# An antibody Fv against an SRPBCC family protein

The starting design was an antibody Fv set against the strands and loops of an SRPBCC family protein from an unclassified Sagittula.

Target: MTLTIRKSVMLSASKDTVWDHLTRAELLGKWFNPARADLSEGQPYELYNAANDNTLCWGTVEKLSPKDHMRWSFTVSPLNGTMTTVTWDLETVPGGTQLSLVHSGLPEGAEDFAVVLGFDKGWHEFMGRLHEIDKMGLPTPCHELT

Starting design: VH: EVQLVESGGGLIQPGGSLRLSCAASGLTISNHMMSWVRQAPGKGLEWVSVIVNKDYTDYADSVKGRFTISRDNSKNTLYLQMNSLRAEDTAVYYCARGPLKLSSWGQGTLVTVSS VL: DIQMTQSPSSLSASVGDRVTITCQASQDINKYLNWYQQKPGKAPKLLIYDAKKLQTGVPSRFSGSGSGTDFTFTISSLQPEDIATYYCQQFKKFPITFGQGTRLEIK

Co-folded model of the target and the binder:
Amino acid sequence: MTLTIRKSVMLSASKDTVWDHLTRAELLGKWFNPARADLSEGQPYELYNAANDNTLCWGTVEKLSPKDHMRWSFTVSPLNGTMTTVTWDLETVPGGTQLSLVHSGLPEGAEDFAVVLGFDKGWHEFMGRLHEIDKMGLPTPCHELT
Amino acid sequence: EVQLVESGGGLIQPGGSLRLSCAASGLTISNHMMSWVRQAPGKGLEWVSVIVNKDYTDYADSVKGRFTISRDNSKNTLYLQMNSLRAEDTAVYYCARGPLKLSSWGQGTLVTVSS
Amino acid sequence: DIQMTQSPSSLSASVGDRVTITCQASQDINKYLNWYQQKPGKAPKLLIYDAKKLQTGVPSRFSGSGSGTDFTFTISSLQPEDIATYYCQQFKKFPITFGQGTRLEIK
């Protein structure tokens, strides 16, 4: 048996803009952590701490359906090589975009419980940050990337 | 301090097999992408393979189907199984942390494929 | 595959000279390029990552610039210990590829 974390946030931005904040290396860094390169299907990825350049989480982009769905294999140092799954889904709703996260495959043993709680708290804080930045207007891809 | 120490190189005939090892200290290999990079004598660097996890490995086209990267997390050791060796596989083989940022390298082990 | 072309293939310069090496990618790699130094008989060493960021412990005379397809590596004042071969490496997309190398010698 494994544990699952589920989070959703409502954003005023379009799917296009939200998608760029999930896939472009520097835009991920505005709310979460920057990637070393833009995320692409079938490619390995690393997210890192910009202040000290240490790798924070890594895996492979297992599936990528542009502007709709992305699945990561995902791990961090405290998981000691155990891979988990992070799934992102975008849905157009009145007034913007619903962004949903499912983080599954989490270990349920007592020895890993602090790590699982850290993920739950971390996702809450990071997706809240994305929501706060969205209130100020998320940058569009054309203006940010030129 | 991160140390990566390669071993298992040597002289082998074409068509033969070798397994290279890379023992790590100061670094837990299961927490990083790990790569093999090779350098033919007098030539440049060529990326050979990466392991991200047990379910994702990748290879340069020149070695696909012949080489297999793996690791034993309990021994903190990276491996490269090289089968069907050819003269053009002659090189110093380095293990490294990466490849998105190849920040730590071993000293290399020489593989010579010659009759 | 993304091809990386370095220029020049070799050069000689005097201590104190400004040295410039270029690297060109066959397609846009954004800033996803690293520079390595390899001294004779040694493993490569990372000097510059993400096109222009200096790796910890690397002297400030080393620098990098560029984005897209054209990148430059510079040694502002050449020192005797800088005798090495220098490589660029893209990490935008697998397979990972390196430039052919630039061998730097002291006159």
């Amino acid at each position: 048996m494994t544990l699952t974390i589920r989070k959703s946030v409502m954003l005023s931005a379009s799917k296009d803009t939200v998608w760029d904040h999930l896939t472009r290396a520097e835009l991920l860094g505005k709310w979460f952590n920057p990637a070393r390169a833009d995320l692409s299907e079938g490619q390995p990825y690393e997210l890192y701490n910009a202040a000290n350049d240490n790798t924070l989480c890594w895996g492979t982009v297992e599936k990528l359906s542009p502007k709709d769905h992305m699945r990561w294999s995902f791990t961090v140092s405290p998981l000691n090589g155990t891979m988990t799954t992070v799934t992102w889904d975008l849905e157009t709703v009145p007034g913007g975009t619903q962004l949903s996260l499912v983080h599954s495959g989490l270990p349920e043993g007592a020895e890993d419980f602090a790590v699982v709680l850290g993920f739950d708290k971390g996702w809450h804080e990071f997706m809240g940050r994305l929501h706060e930045i969205d209130k100020m207007g998320l940058p569009t891809p054309c203006h940010e990337l030129t | 301090e991160v140390q990566l120490v390669e071993s298992g190189g040597g002289l082998i005939q074409p068509g033969g097999s070798l397994r290279l090892s890379c023992a790590a200290s100061g670094l837990t290999i299961s927490n990083h992408m790990m790569s093999w990079v090779r350098q033919a004598p007098g030539k440049g660097l060529e990326w050979v393979s990466v392991i991200v996890n047990k379910d994702y490995t990748d290879y340069a086209d020149s070695v696909k189907g012949r080489f297999t990267i793996s690791r034993d997390n309990s021994k903190n050791t990276l491996y490269l199984q090289m089968n069907s060796l050819r003269a053009e596989d002659t090189a110093v083989y380095y293990c490294a942390r990466g490849p998105l940022k190849l920040s730590s390298w071993g000293q290399g082990t020489l593989v010579t494929v010659s009759s | 595959d993304i091809q990386m072309t370095q220029s020049p293939s070799s050069l000689s310069a005097s201590v104190g000279d400004r040295v410039t090496i270029t690297c060109q990618a066959s397609q846009d790699i954004n800033k996803y390029l690293n520079w390595y130094q390899q001294k004779p008989g040694k493993a490569p060493k990372l000097l510059i990552y993400d096109a222009k960021k200096l790796q910890t412990g690397v002297p400030s005379r080393f620098s990098g610039s560029g984005s897209g397809t054209d990148f430059t590596f510079t040694i502002s004042s050449l020192q005797p210990e800088d005798i090495a071969t220098y490589y660029c490496q893209q990490f935008k997309k697998f397979p990972i590829t390196f430039g052919q190398g630039t061998r730097l010698e002291i006159k």

Numbering is sequential along each chain; binder residues carry VH or VL, and all others are the target's. VH Met33, VH Val52, VH Tyr56 and VL Phe94 surrounded target Pro44, while VH Lys101 and VL Lys31 formed salt bridges with Asp53 and Glu26, respectively. All structures were modelled, and binding effects were predicted from them rather than measured.

## Trial 1: VH Tyr56Phe

With phenylalanine in place of VH Tyr56, predicted binding ended up far worse. The tyrosine had rested on Pro44 and Thr60 and hydrogen-bonded to the Gly42 backbone. Losing that bond may have mattered, but no reliable pose emerged to confirm it.

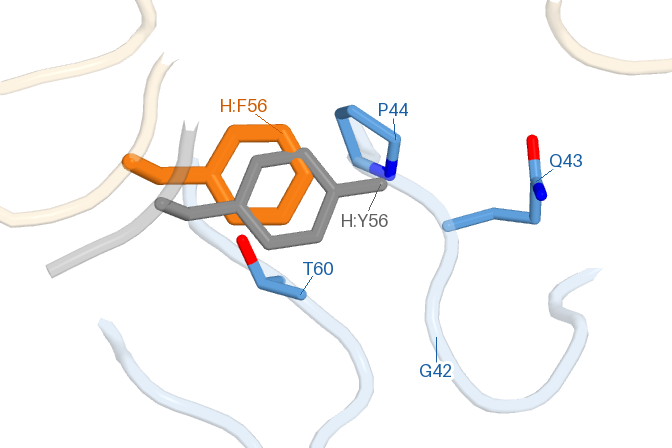
VH Tyr56Phe near target Gly42, Pro44 and Thr60, with the old side chain gray, the new orange and the target blue. Throughout, dashed lines are the polar contacts of just the one model drawn; some don't hold up in repeat predictions, and the text doesn't count them.

## Trial 2: VH Val52Ile, VH Tyr56Leu, VL Tyr32Trp

The variant with isoleucine in place of VH Val52, leucine in place of VH Tyr56 and tryptophan in place of VL Tyr32 was predicted to bind far worse. It gave up the tyrosines that bonded to Gly42 and Asp38, but could not be placed confidently, leaving the cause open.

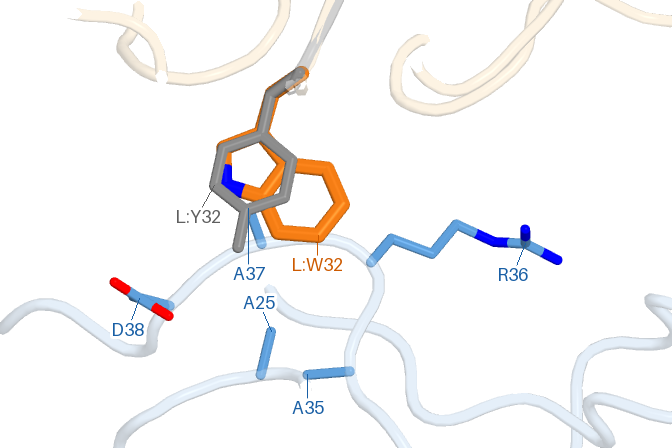
VL Tyr32Trp, overlaid on the earlier pose, near target Ala37 and Asp38.

## Trial 3: VH Tyr56Gln, VL Phe91Trp, VL Phe94Tyr

On this prediction, glutamine in place of VH Tyr56, tryptophan in place of VL Phe91 and tyrosine in place of VL Phe94 made binding far weaker. The original rings had covered Pro44, Arg36 and Ala37. Their packing was possibly disturbed, though the new arrangement was uncertain.

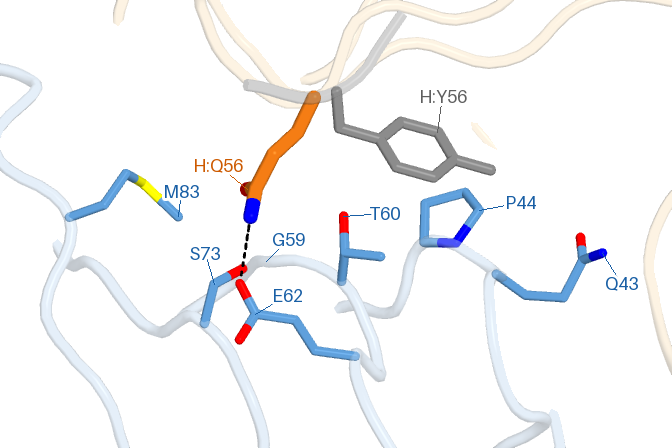
VH Tyr56Gln near target Pro44 and Thr60.

## Trial 4: VL Phe94Leu

Against the best design so far, leucine in place of VL Phe94 won on predicted affinity and was kept. Leucine retained the backbone hydrogen bond to Gln43 and the contact with Pro44, but no longer packed against Gln43. The pose shifted, suggesting that a smaller hydrophobic group let the Fv settle more favorably.

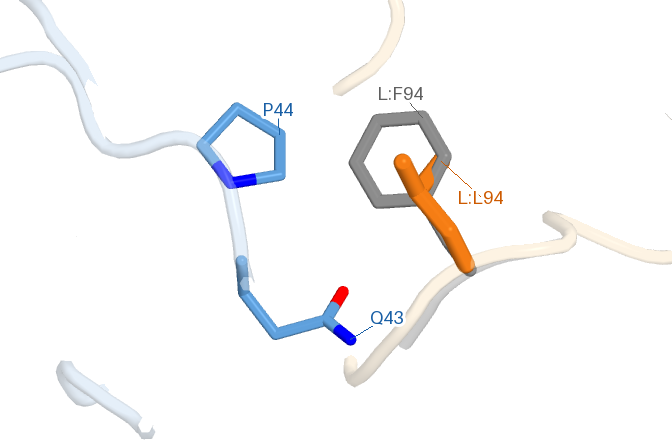
VL Phe94Leu near target Gln43 and Pro44.

## Trial 5: VH Asn31Ala, VH Arg97Lys, VL Phe91Leu

The effect of alanine in place of VH Asn31, lysine in place of VH Arg97 and leucine in place of VL Phe91 was to reduce predicted binding greatly. Side chains touching Ser77 and Ala37 were trimmed, whereas VH Arg97 had made no lasting target contact. No dependable pose remained to explain the loss.

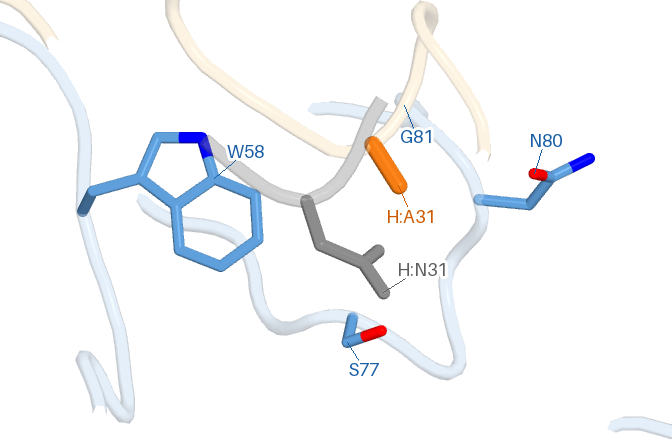
VH Asn31Ala near target Trp58 and Ser77.

## Trial 6: VH Asn31Phe, Asn53Ile, Tyr56Lys

With phenylalanine in place of VH Asn31, isoleucine in place of VH Asn53 and lysine in place of VH Tyr56, computed binding ended up far worse. The originals had touched Ser77, Met83 and Thr60, respectively. Added bulk or charge may have fitted poorly, but the pose was unresolved.

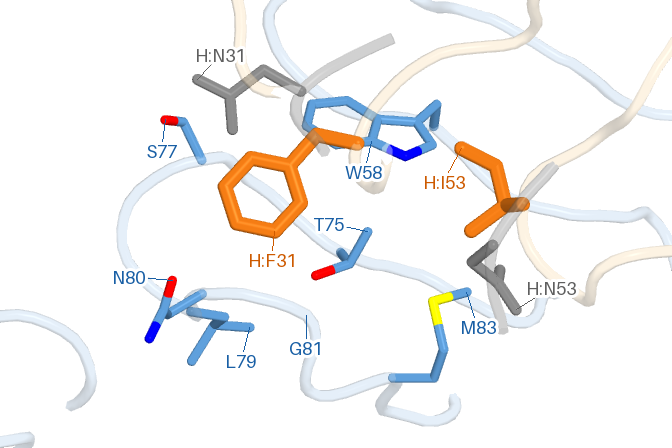
VH Asn31Phe and Asn53Ile near target Ser77 and Met83.

## Trial 7: VH Ser103Arg

The variant with arginine in place of VH Ser103 was predicted to bind about the same and was set aside. Serine had made no consistent contact; arginine paired with Asp53 but approached the positive Arg36. Attraction and repulsion may have cancelled.

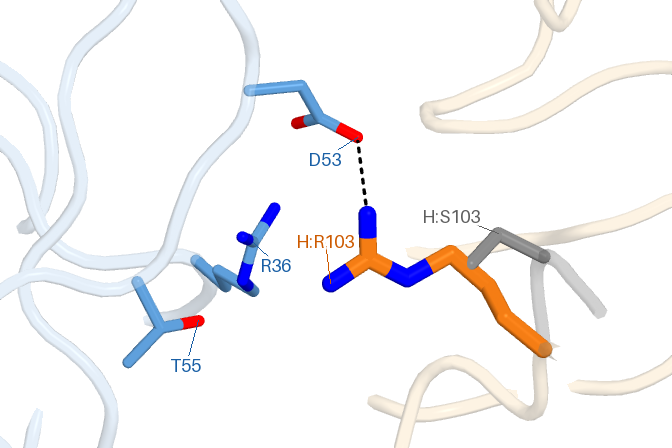
VH Ser103Arg near target Arg36 and Asp53.

## Trial 8: VH Pro99Glu, Leu100Ile, Lys101Arg

As modelled, glutamate in place of VH Pro99, isoleucine in place of VH Leu100 and arginine in place of VH Lys101 made binding far weaker. This loop had leaned on Arg36 and bridged to Asp53. Removing proline perhaps loosened it, although no trustworthy pose was obtained.

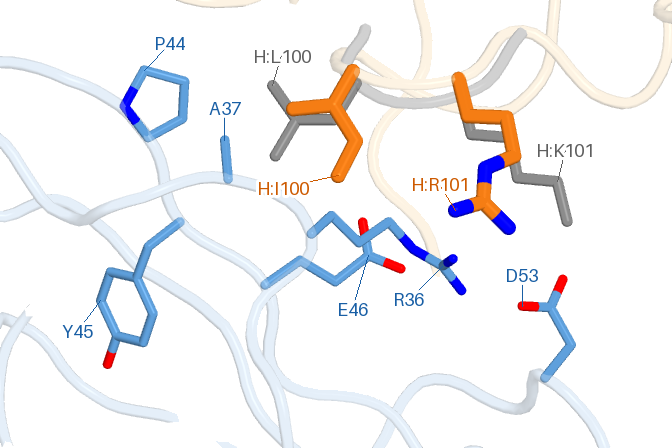
VH Lys101Arg and Leu100Ile, overlaid on the earlier pose, near target Arg36 and Asp53.

## Trial 9: VH Met33Pro, Tyr56Phe, Ser103Arg

Against the best design so far, proline in place of VH Met33, phenylalanine in place of VH Tyr56 and arginine in place of VH Ser103 won by a wide margin on predicted affinity. All three were kept.

The pose shifted. Methionine had lain on Pro44 and Glu46; VH Pro33 instead met Trp58, an aromatic partner suited to proline's ring, while VH Pro99 took over the vacated contacts. VH Phe56 touched Pro44 as well as Thr60, and VH Arg103 paired with Glu46, although VH Lys101 lost its bridge to Asp53.

Context evidently mattered. VH Tyr56 had already lost its Gly42 bond before this trial, perhaps making the hydroxyl dispensable. No single mutation could be credited.

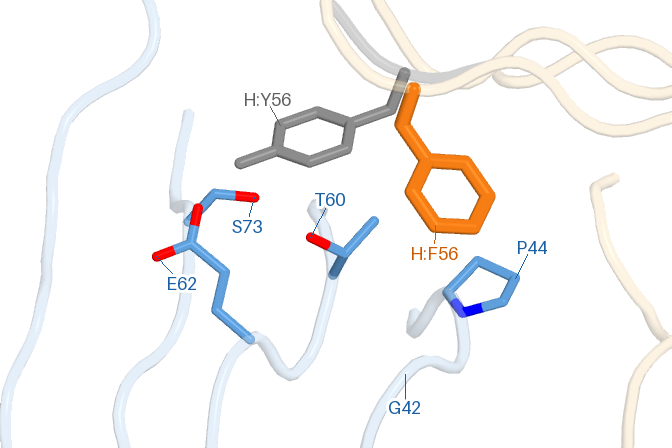
VH Tyr56Phe near target Pro44 and Thr60.

## Trial 10: VH Ser30Ile, VL Tyr32Phe, VL Phe91Lys

The effect of isoleucine in place of VH Ser30, phenylalanine in place of VL Tyr32 and lysine in place of VL Phe91 was to improve predicted binding, and all were carried forward. Where serine had grazed Trp58, isoleucine reached Asn80 and Gly81. VL Phe32 surrendered hydrogen bonds to Asp38 but added packing on Ala25. VL Lys91 traded contact with Ala37 for a hydrogen bond to the Arg36 backbone, and VH Lys101 regained Asp53. Any of these could have contributed.

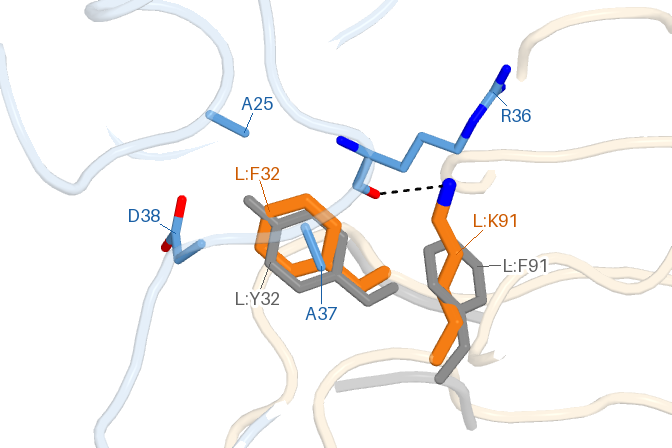
VL Tyr32Phe and Phe91Lys near target Ala25, Arg36, Ala37 and Asp38.

## Trial 11: VL Asn30Leu, Lys31Arg, Lys93Gln

With leucine in place of VL Asn30, arginine in place of VL Lys31 and glutamine in place of VL Lys93, predicted binding ended up about as before. The first position stayed peripheral, the second preserved the Glu26 salt bridge and the third still touched Gln43. None was retained.

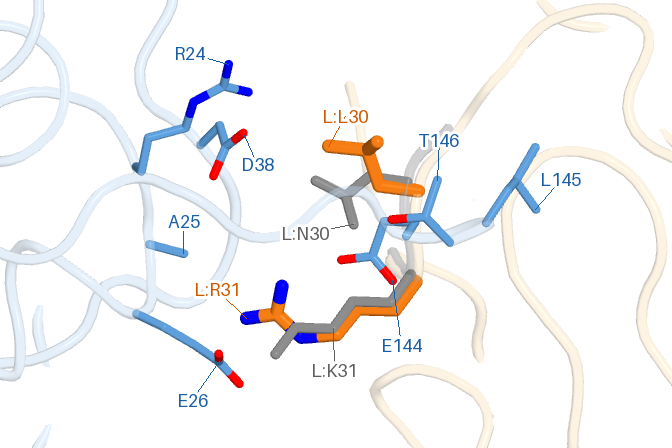
VL Lys31Arg and Asn30Leu near target Arg24, Glu26 and Asp38.

## Trial 12: VH Asn31Ile

The variant with isoleucine in place of VH Asn31 was predicted to bind worse. It gained a backbone hydrogen bond to Trp58 and contacts with Asn80 and Gly81, but left Ser77, while VH Ile30 lost Gly81. The adjacent isoleucines may have competed for one surface.

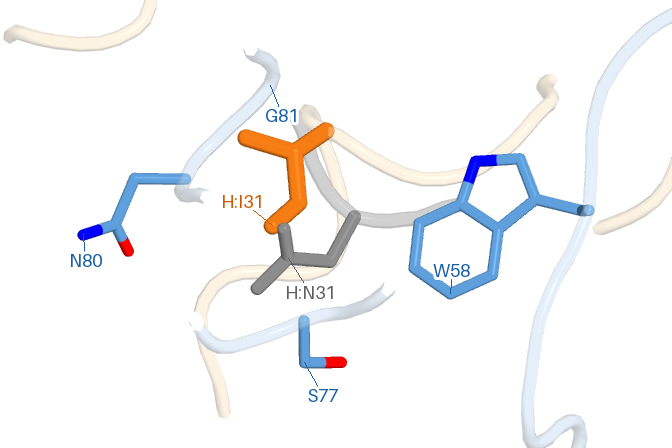
VH Asn31Ile near target Trp58, Ser77, Asn80 and Gly81.

## Trial 13: VL Lys93Asn

On this prediction, asparagine in place of VL Lys93 left binding essentially unchanged, and it was not adopted. It kept the Gln43 contact and added a hydrogen bond to Ser40, which perhaps only repaid the cost of displacing water.

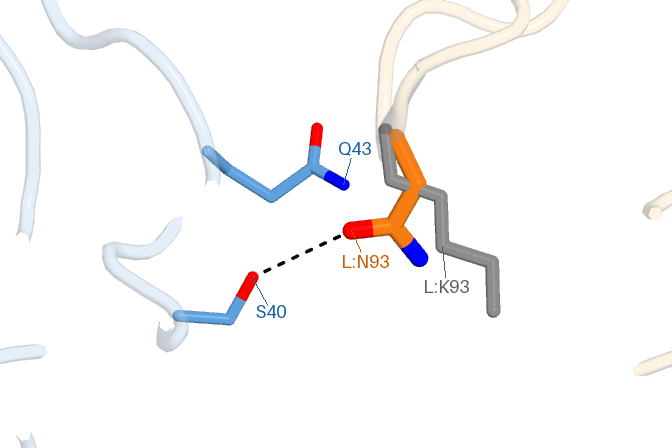
VL Lys93Asn near target Ser40 and Gln43.

## Trial 14: VH Pro33Leu, VH Val52Trp, VL Lys93Leu

Against the best design so far, leucine in place of VH Pro33, tryptophan in place of VH Val52 and leucine in place of VL Lys93 lost heavily on predicted affinity. The compact VH residues had fitted against Trp58, Gly59 and Thr60. Crowding was plausible, but there was no convincing pose to inspect.

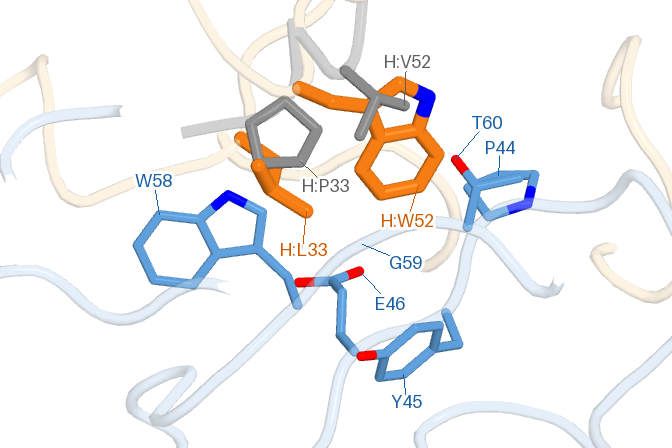
VH Val52Trp and Pro33Leu near target Trp58, Gly59 and Thr60.

## Trial 15: VH Val52Leu, VH Arg103Pro, VL Leu94Met

The effect of leucine in place of VH Val52, proline in place of VH Arg103 and methionine in place of VL Leu94 was to reduce predicted binding sharply. The Glu46 salt bridge vanished. VH Leu52 reached Pro44, while VH Phe56 lost Pro44 and Gly42 and VH Asn31 lost Trp58. These losses apparently outweighed leucine's new backbone bond to Trp58 and methionine's packing on Gln43.

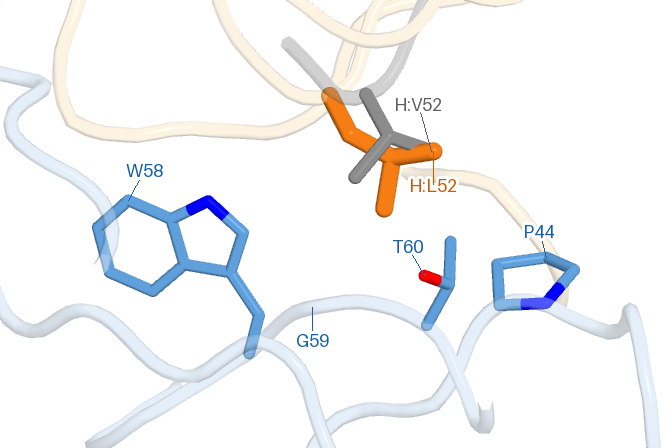
VH Val52Leu near target Pro44, Trp58 and Gly59.

## The resulting interface

The best design came from trial 10 and was predicted to bind far better than the start. It carried VH Ile30, VH Pro33, VH Phe56, VH Arg103, VL Phe32, VL Lys91 and VL Leu94.

Final design: VH: EVQLVESGGGLIQPGGSLRLSCAASGLTIINHPMSWVRQAPGKGLEWVSVIVNKDFTDYADSVKGRFTISRDNSKNTLYLQMNSLRAEDTAVYYCARGPLKLRSWGQGTLVTVSS VL: DIQMTQSPSSLSASVGDRVTITCQASQDINKFLNWYQQKPGKAPKLLIYDAKKLQTGVPSRFSGSGSGTDFTFTISSLQPEDIATYYCQQKKKLPITFGQGTRLEIK

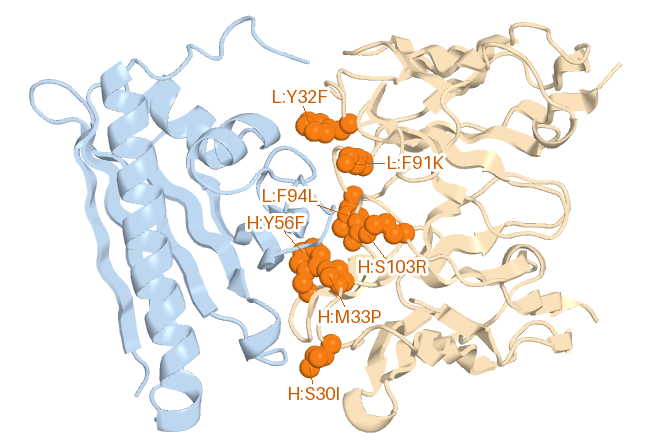
The final complex, with the target pale blue, the binder pale orange and mutated side chains as orange spheres.

The predictions favored nonpolar cover for Pro44 and the Trp58–Thr60 strand: an aromatic ring at VH 56, proline at VH 33 and 99, valine at VH 52 and leucine at VL 94. Around this core, they favored positive side chains at VH 101, VH 103 and VL 31, facing Asp53, Glu46 and Glu26. Hydrophobic groups at VH 30 and VL 32 and a hydrogen-bond donor at VL 91 were favored as a set.

They disfavored isoleucine in place of the small, polar VH Asn31. Combinations that enlarged VH 52, removed the ring at VH 56 or rewrote VH 99–101 also fared badly, although those mutations were never tested alone.